Scientist: The target is a type II toxin-antitoxin system MqsA family antitoxin from Methanospirillum.

Target sequence: MKCIMCKRGETKPGVTSVLLTRDDFTLVMRDVPAEICEVCGEDYIEGEVAKRLYNMAEEIQHQGTLIDVRRYQTTSEVSCPVEG

Starting minibinder: NHFSMKGRPPFAILKDAKVFYNYLKEMGRRREAIRFMRMVLREVRRRHPKDPRIREKIRRHENLIAQ

Here is the predicted structure of the unmutated complex.
Amino acid sequence: MKCIMCKRGETKPGVTSVLLTRDDFTLVMRDVPAEICEVCGEDYIEGEVAKRLYNMAEEIQHQGTLIDVRRYQTTSEVSCPVEG
Amino acid sequence: NHFSMKGRPPFAILKDAKVFYNYLKEMGRRREAIRFMRMVLREVRRRHPKDPRIREKIRRHENLIAQ
């Protein structure tokens, strides 16, 4: 897509790391799927992915964790129910 | 409560803010997402009023919320 932020480049599929901080809690999510501008480097994360990231951050923070680093699961850990 | 600017460098604040902005939009809270981003950009501008790199980042984020 045409980059909305710089209005000069086009985006290409890629991955980015997202750092979410709240008070004394930090979540680093690696390998998050994104469109990345080839000119300015801005990343664009789908709203559904952003929703998952914030829900995960809330759940992990609720458990009292101060810092968590993990890789994003594009298929979510739920497999297709082929064999039950 | 879901977003903190305390003790954080401006580029980290802006990157986080973009993710939360998209989260709010996904939740159907578009007007709140825009108000949130405007508040963040105003504060980052206040903290770094003369930094040209931050001014350019703010301008790009303004493009994002204007669409």
């Amino acid at each position: 897509m045409k980059c909305i932020m710089c209005k000069r480049g086009e985006t290409k599929p890629g991955v980015t790391s997202v750092l979410l901080t709240r008070d004394d809690f930090t979540l680093v999510m690696r390998d998050v799927p994104a469109e990345i501008c080839e000119v300015c480097g801005e990343d664009y994360i789908e709203g559904e992915v952003a929703k998952r990231l914030y829900n995960m951050a809330e759940e992990i923070q609720h458990q009292g964790t101060l810092i968590d680093v993990r890789r994003y699961q594009t298929t979510s850990e739920v497999s297709c129910p082929v064999e039950g | 409560n879901h977003f903190s600017m305390k003790g954080r460098p401006p580029f980290a604040i802006l990157k986080d803010a973009k993710v939360f902005y998209n989260y709010l939009k996904e939740m159907g809270r578009r007007r709140e997402a825009i108000r949130f981003m405007r508040m963040v950009l105003r504060e980052v501008r206040r903290r770094h009023p003369k930094d040209p790199r931050i001014r350019e980042k703010i301008r790009r984020h303004e493009n994002l919320i204007a669409q």

Colleague: All structures and binding changes here are computed predictions, not measurements.

Scientist: Does the binder mutation S4H hurt or help binding?

Colleague: Neither, by prediction. This loop serine only grazes target T21, and histidine finds no lasting contact. The starting design remains the parent, the best candidate so far.

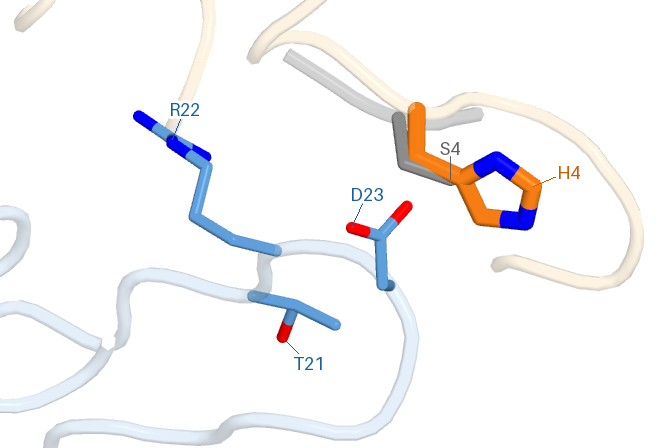
S4H near target T21, R22 and D23, with the old side chain gray, the new one orange and target residues blue. Here and below, any dashes link polar atoms that lie close in one sampled model; the text counts only contacts that most of the models share.

Scientist: Should I expect L64M to leave binding intact, or change it?

Colleague: Expect a large change for the worse. L64, in helix 3, rests against target M5, and with methionine the binder cannot be reliably placed. Branched leucine may fit there better than a flexible chain.

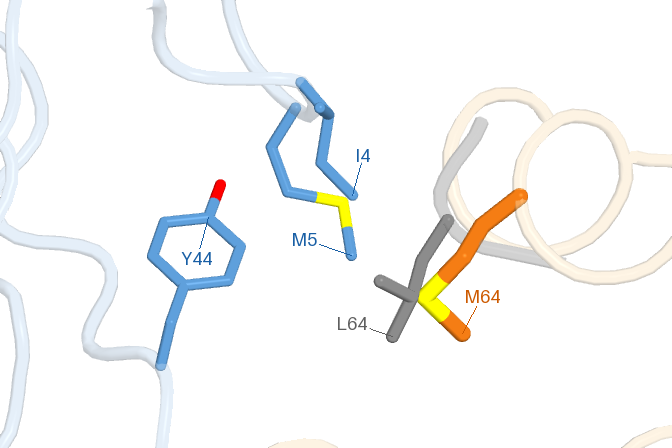
L64M with target I4, M5 and Y44.

Scientist: Does binding survive R8Q intact?

Colleague: No, it is predicted to weaken sharply, and the binding pose becomes uncertain. This loop arginine only brushes target L19 and T21, so its contacts don't explain the loss.

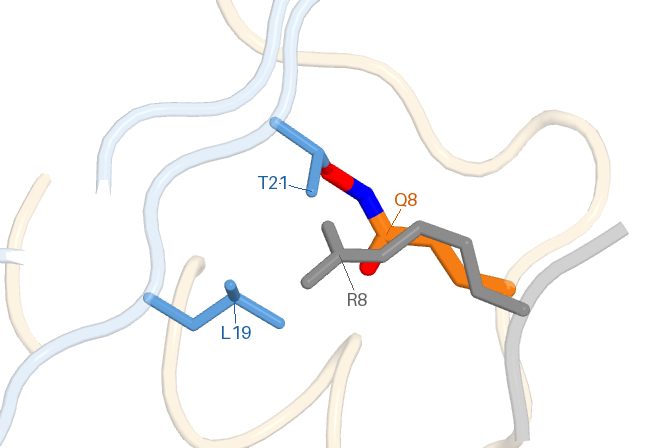
R8Q with target L19 and T21.

Scientist: Would you expect F20Y to help the binder engage?

Colleague: Yes, it is expected to help. Both rings, on helix 1, lie against target Y54, and binder D16 gains contact with target L19. The hydroxyl may suit a partly exposed spot while preserving aromatic packing. This candidate becomes the parent.

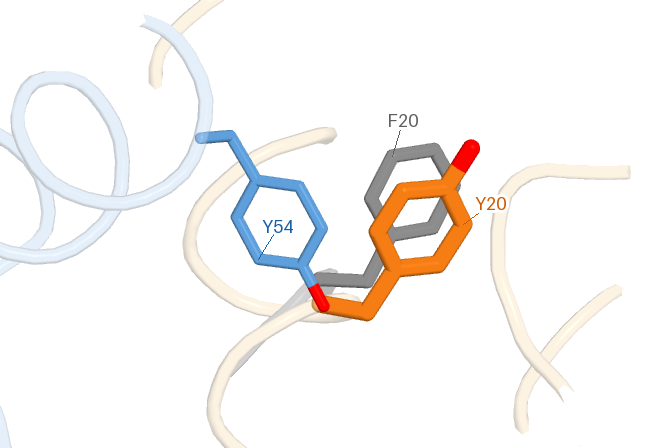
F20Y with target Y54.

Scientist: Can you tell me whether V19I damages the interface?

Colleague: Yes, predicted binding suffers. In helix 1, valine touches target V18, and isoleucine also reaches target L20 and A50. However, binder K15 loses its hydrogen bonds to target T16 and the S17 backbone, and binder D16 leaves target L19. The extra bulk may displace these neighbours.

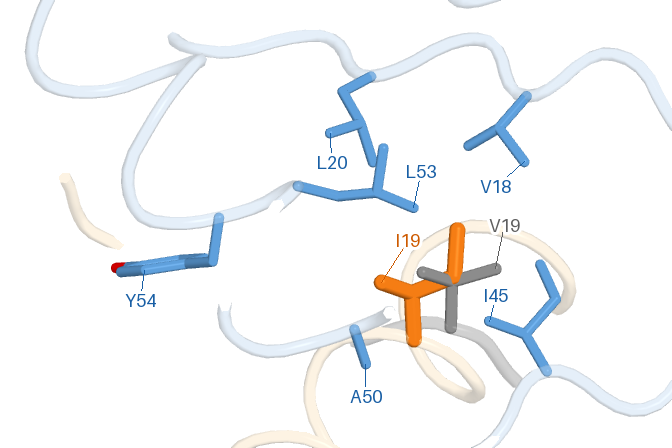
V19I with target V18, L20, I45, A50, L53 and Y54.

Scientist: Is the Y20W candidate going to bind worse?

Colleague: No, about equally in the model. Tryptophan still meets target Y54. Binder V19 gains target L20, and binder R60 trades target C6 for a salt bridge with target E42, while binder D16 loses target L19. These shifts may cancel, and the parent keeps tyrosine.

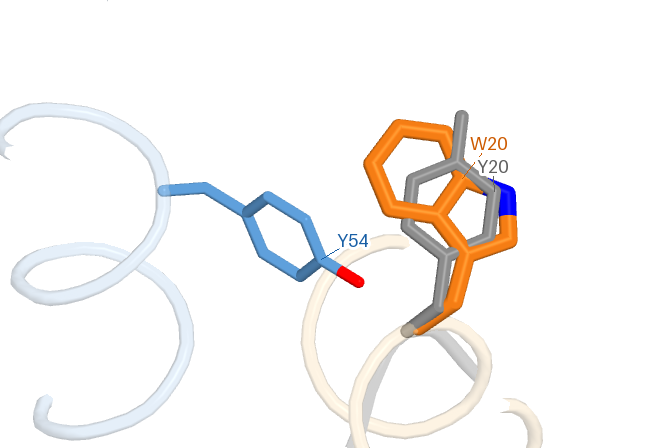
Y20W with target Y54.

Scientist: Does K57Q hurt or help?

Colleague: It hurts predicted binding. K57, in helix 3, forms a salt bridge with target E42, which neutral glutamine hardly reaches. Binder D16 and V19 also shift their contacts toward target L20, but the lost charge pair is the likelier cause.

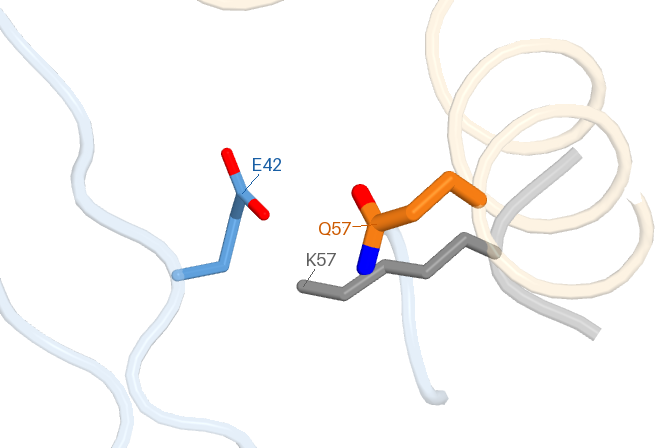
K57Q with target E42.

Scientist: Should I expect N63Q to change binding?

Colleague: Expect it to stay intact. N63, in helix 3, hydrogen-bonds to the target's M5 backbone and touches its K7. Glutamine only skims both, but binder L64 regains contact with target M5, perhaps compensating. The parent keeps asparagine.

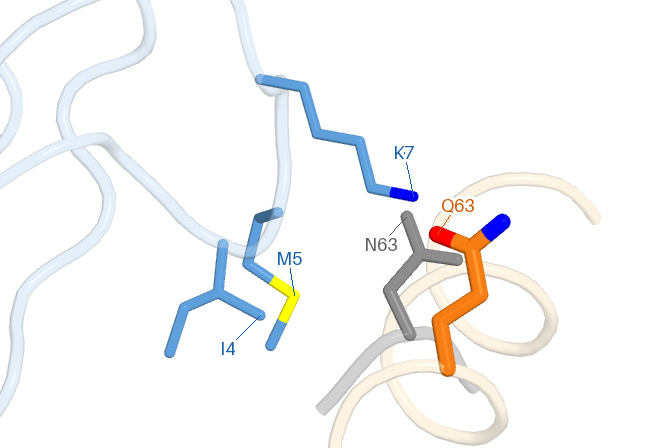
N63Q with target I4, M5 and K7.

Scientist: Does binding survive K18Y intact?

Colleague: No, modelled binding weakens greatly, with no dependable pose. K18, in helix 1, lies against target M5, forms salt bridges with target E42 and D43, and hydrogen-bonds to the latter's backbone. A bulky, neutral ring presumably cannot replace lysine at this acidic patch.

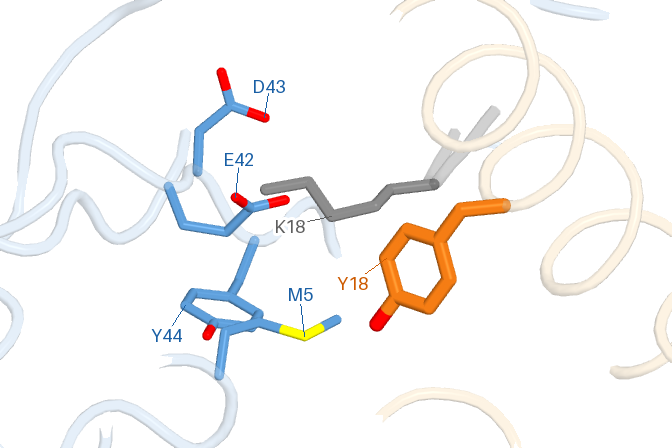
K18Y with target M5, E42, D43 and Y44.

Scientist: Would F3N help the binder engage?

Colleague: No, it is predicted to hinder engagement severely, leaving the binder's placement uncertain. This loop phenylalanine makes only glancing contact with target T21, so the interface offers no clear explanation.

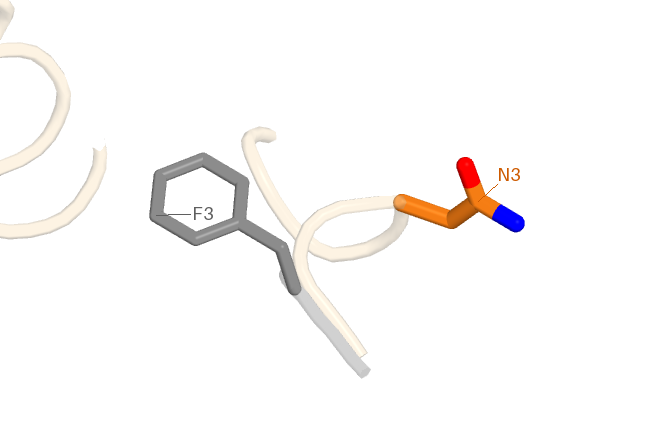
F3N, with the old binder laid onto the new pose and no target residue near enough to draw.

Scientist: Does R60E damage the interface?

Colleague: Yes, computed binding suffers. R60, in helix 3, sits against target M5 and C6. Glutamate keeps the methionine contact but brings a negative charge near target E42, probably causing repulsion. Binder K15 also loses its hydrogen bond to target T16, and binder D16 its contact with target L19.

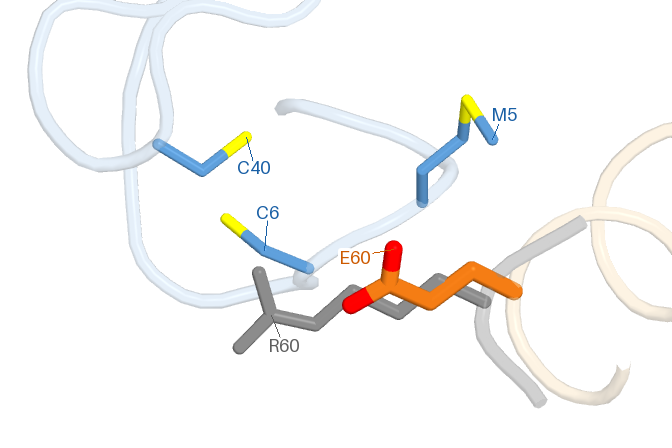
R60E with target M5, C6 and C40.

Scientist: Is the Y23L candidate going to bind worse?

Colleague: Yes, far worse by prediction. Y23, in helix 1, covers A50, K51 and Y54 on the target's helix. With leucine no trustworthy pose emerges, perhaps because the smaller side chain cannot span that surface.

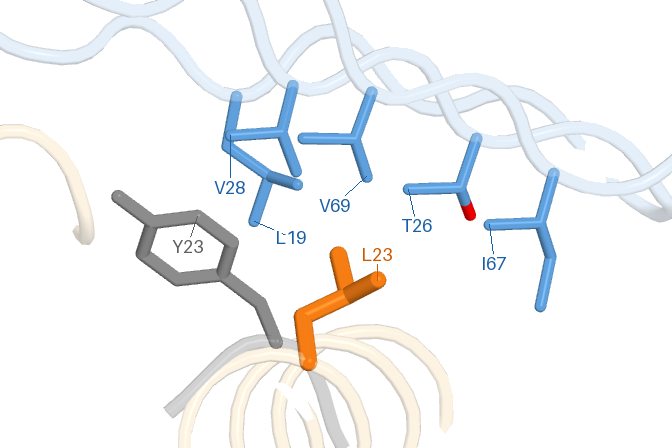
Y23L, with the old binder laid onto the new pose, beside target L19, T26, V28, I67 and V69.

Scientist: Does N22I hurt or help?

Colleague: It helps predicted binding greatly. N22, in helix 1, hydrogen-bonds to the target's I45 backbone, whereas isoleucine settles against target A50. Binder D16 and V19 gain contact with target L20, and D16 bonds to the target's T21 backbone, though contacts with target L19 and C6 go. Nonpolar packing seems worth more here than the old hydrogen bond. This candidate becomes the parent, retaining F20Y.

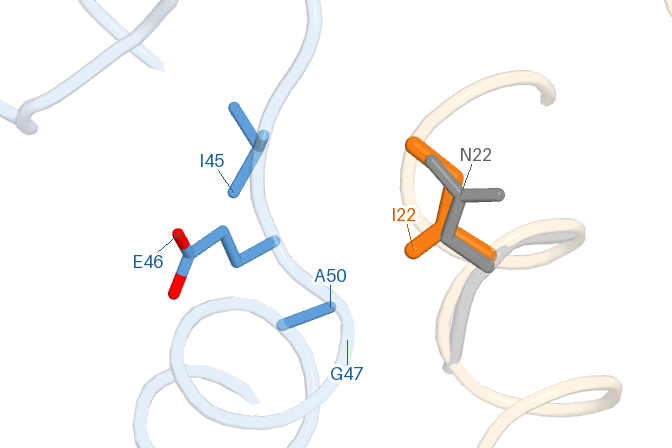
N22I with target I45, E46, G47 and A50.

Scientist: Should I expect D16E to leave binding intact, or change it?

Colleague: Expect a change for the better. D16, in helix 1, touches target L20 and bonds to the target's T21 backbone. Glutamate keeps both, and adds packing against that threonine and a hydrogen bond to its side chain, probably thanks to its longer reach. D16E joins the parent.

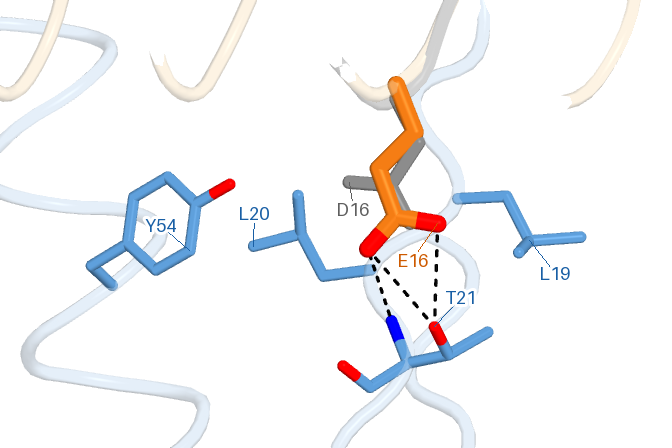
D16E with target L19, L20, T21 and Y54.

Scientist: Does binding survive E26K intact?

Colleague: Yes, intact in the model. Either helix 1 residue lies against target G47, E48 and K51, and lysine turns a like-charge encounter with E48 into a salt bridge. Water may screen that pair, limiting its value. The parent keeps glutamate.

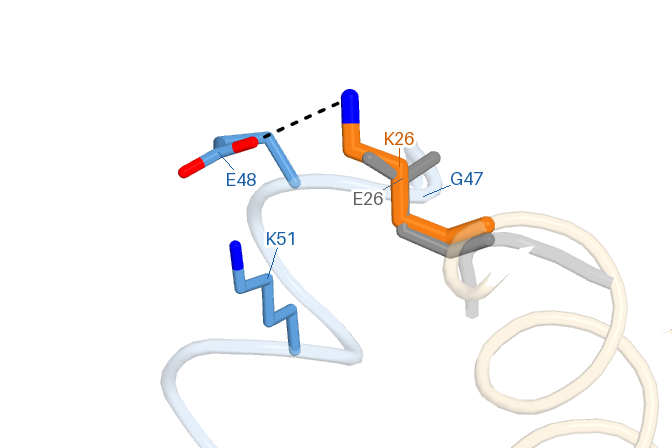
E26K with target G47, E48 and K51.

Scientist: Would you expect I22N to help the binder engage?

Colleague: No, it is expected to hinder engagement. Asparagine recovers its hydrogen bond to the target's I45 backbone but gives up target A50, again suggesting that this position prefers nonpolar packing. Isoleucine stays.

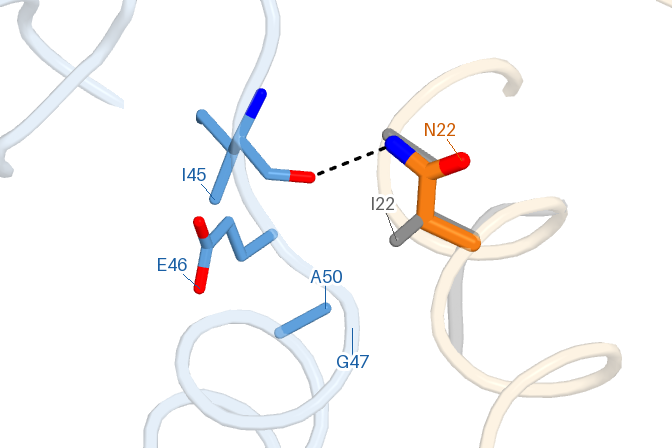
I22N with target I45, E46, G47 and A50.

Scientist: Which candidate is best overall?

Colleague: The one carrying D16E/F20Y/N22I. It is predicted to bind far better than the start, with a confidently modelled interface.

Final sequence: NHFSMKGRPPFAILKEAKVYYIYLKEMGRRREAIRFMRMVLREVRRRHPKDPRIREKIRRHENLIAQ

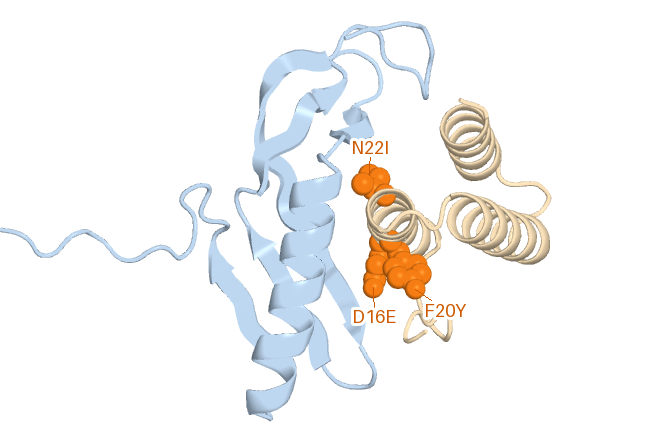
The final complex, with the target pale blue, the binder pale orange and side chains that differ from the start as orange spheres.

Scientist: What does this target want from a binder?

Colleague: The predictions favor an interface carried mainly by helix 1. Its polar contacts come from glutamate at 16, reaching target T21, and lysine at 18, facing target E42 and D43, alongside binder K15's hydrogen bonds to the target strand. For packing, they favor compact valine at 19, isoleucine at 22 against target A50, and tyrosines at 20 and 23 against target Y54, with tryptophan about as good at 20. On helix 3, they favor positive charges at 57 and 60 near target E42, and leucine at 64 against target I4 and M5.

They argue against removing the positive charges at binder 18, 57 or 60, isoleucine at 19, asparagine at 22, leucine at 23 and methionine at 64. They also favor keeping binder F3 and R8 despite their sparse contacts, while positions 4, 26 and 63 tolerate the mutations tried.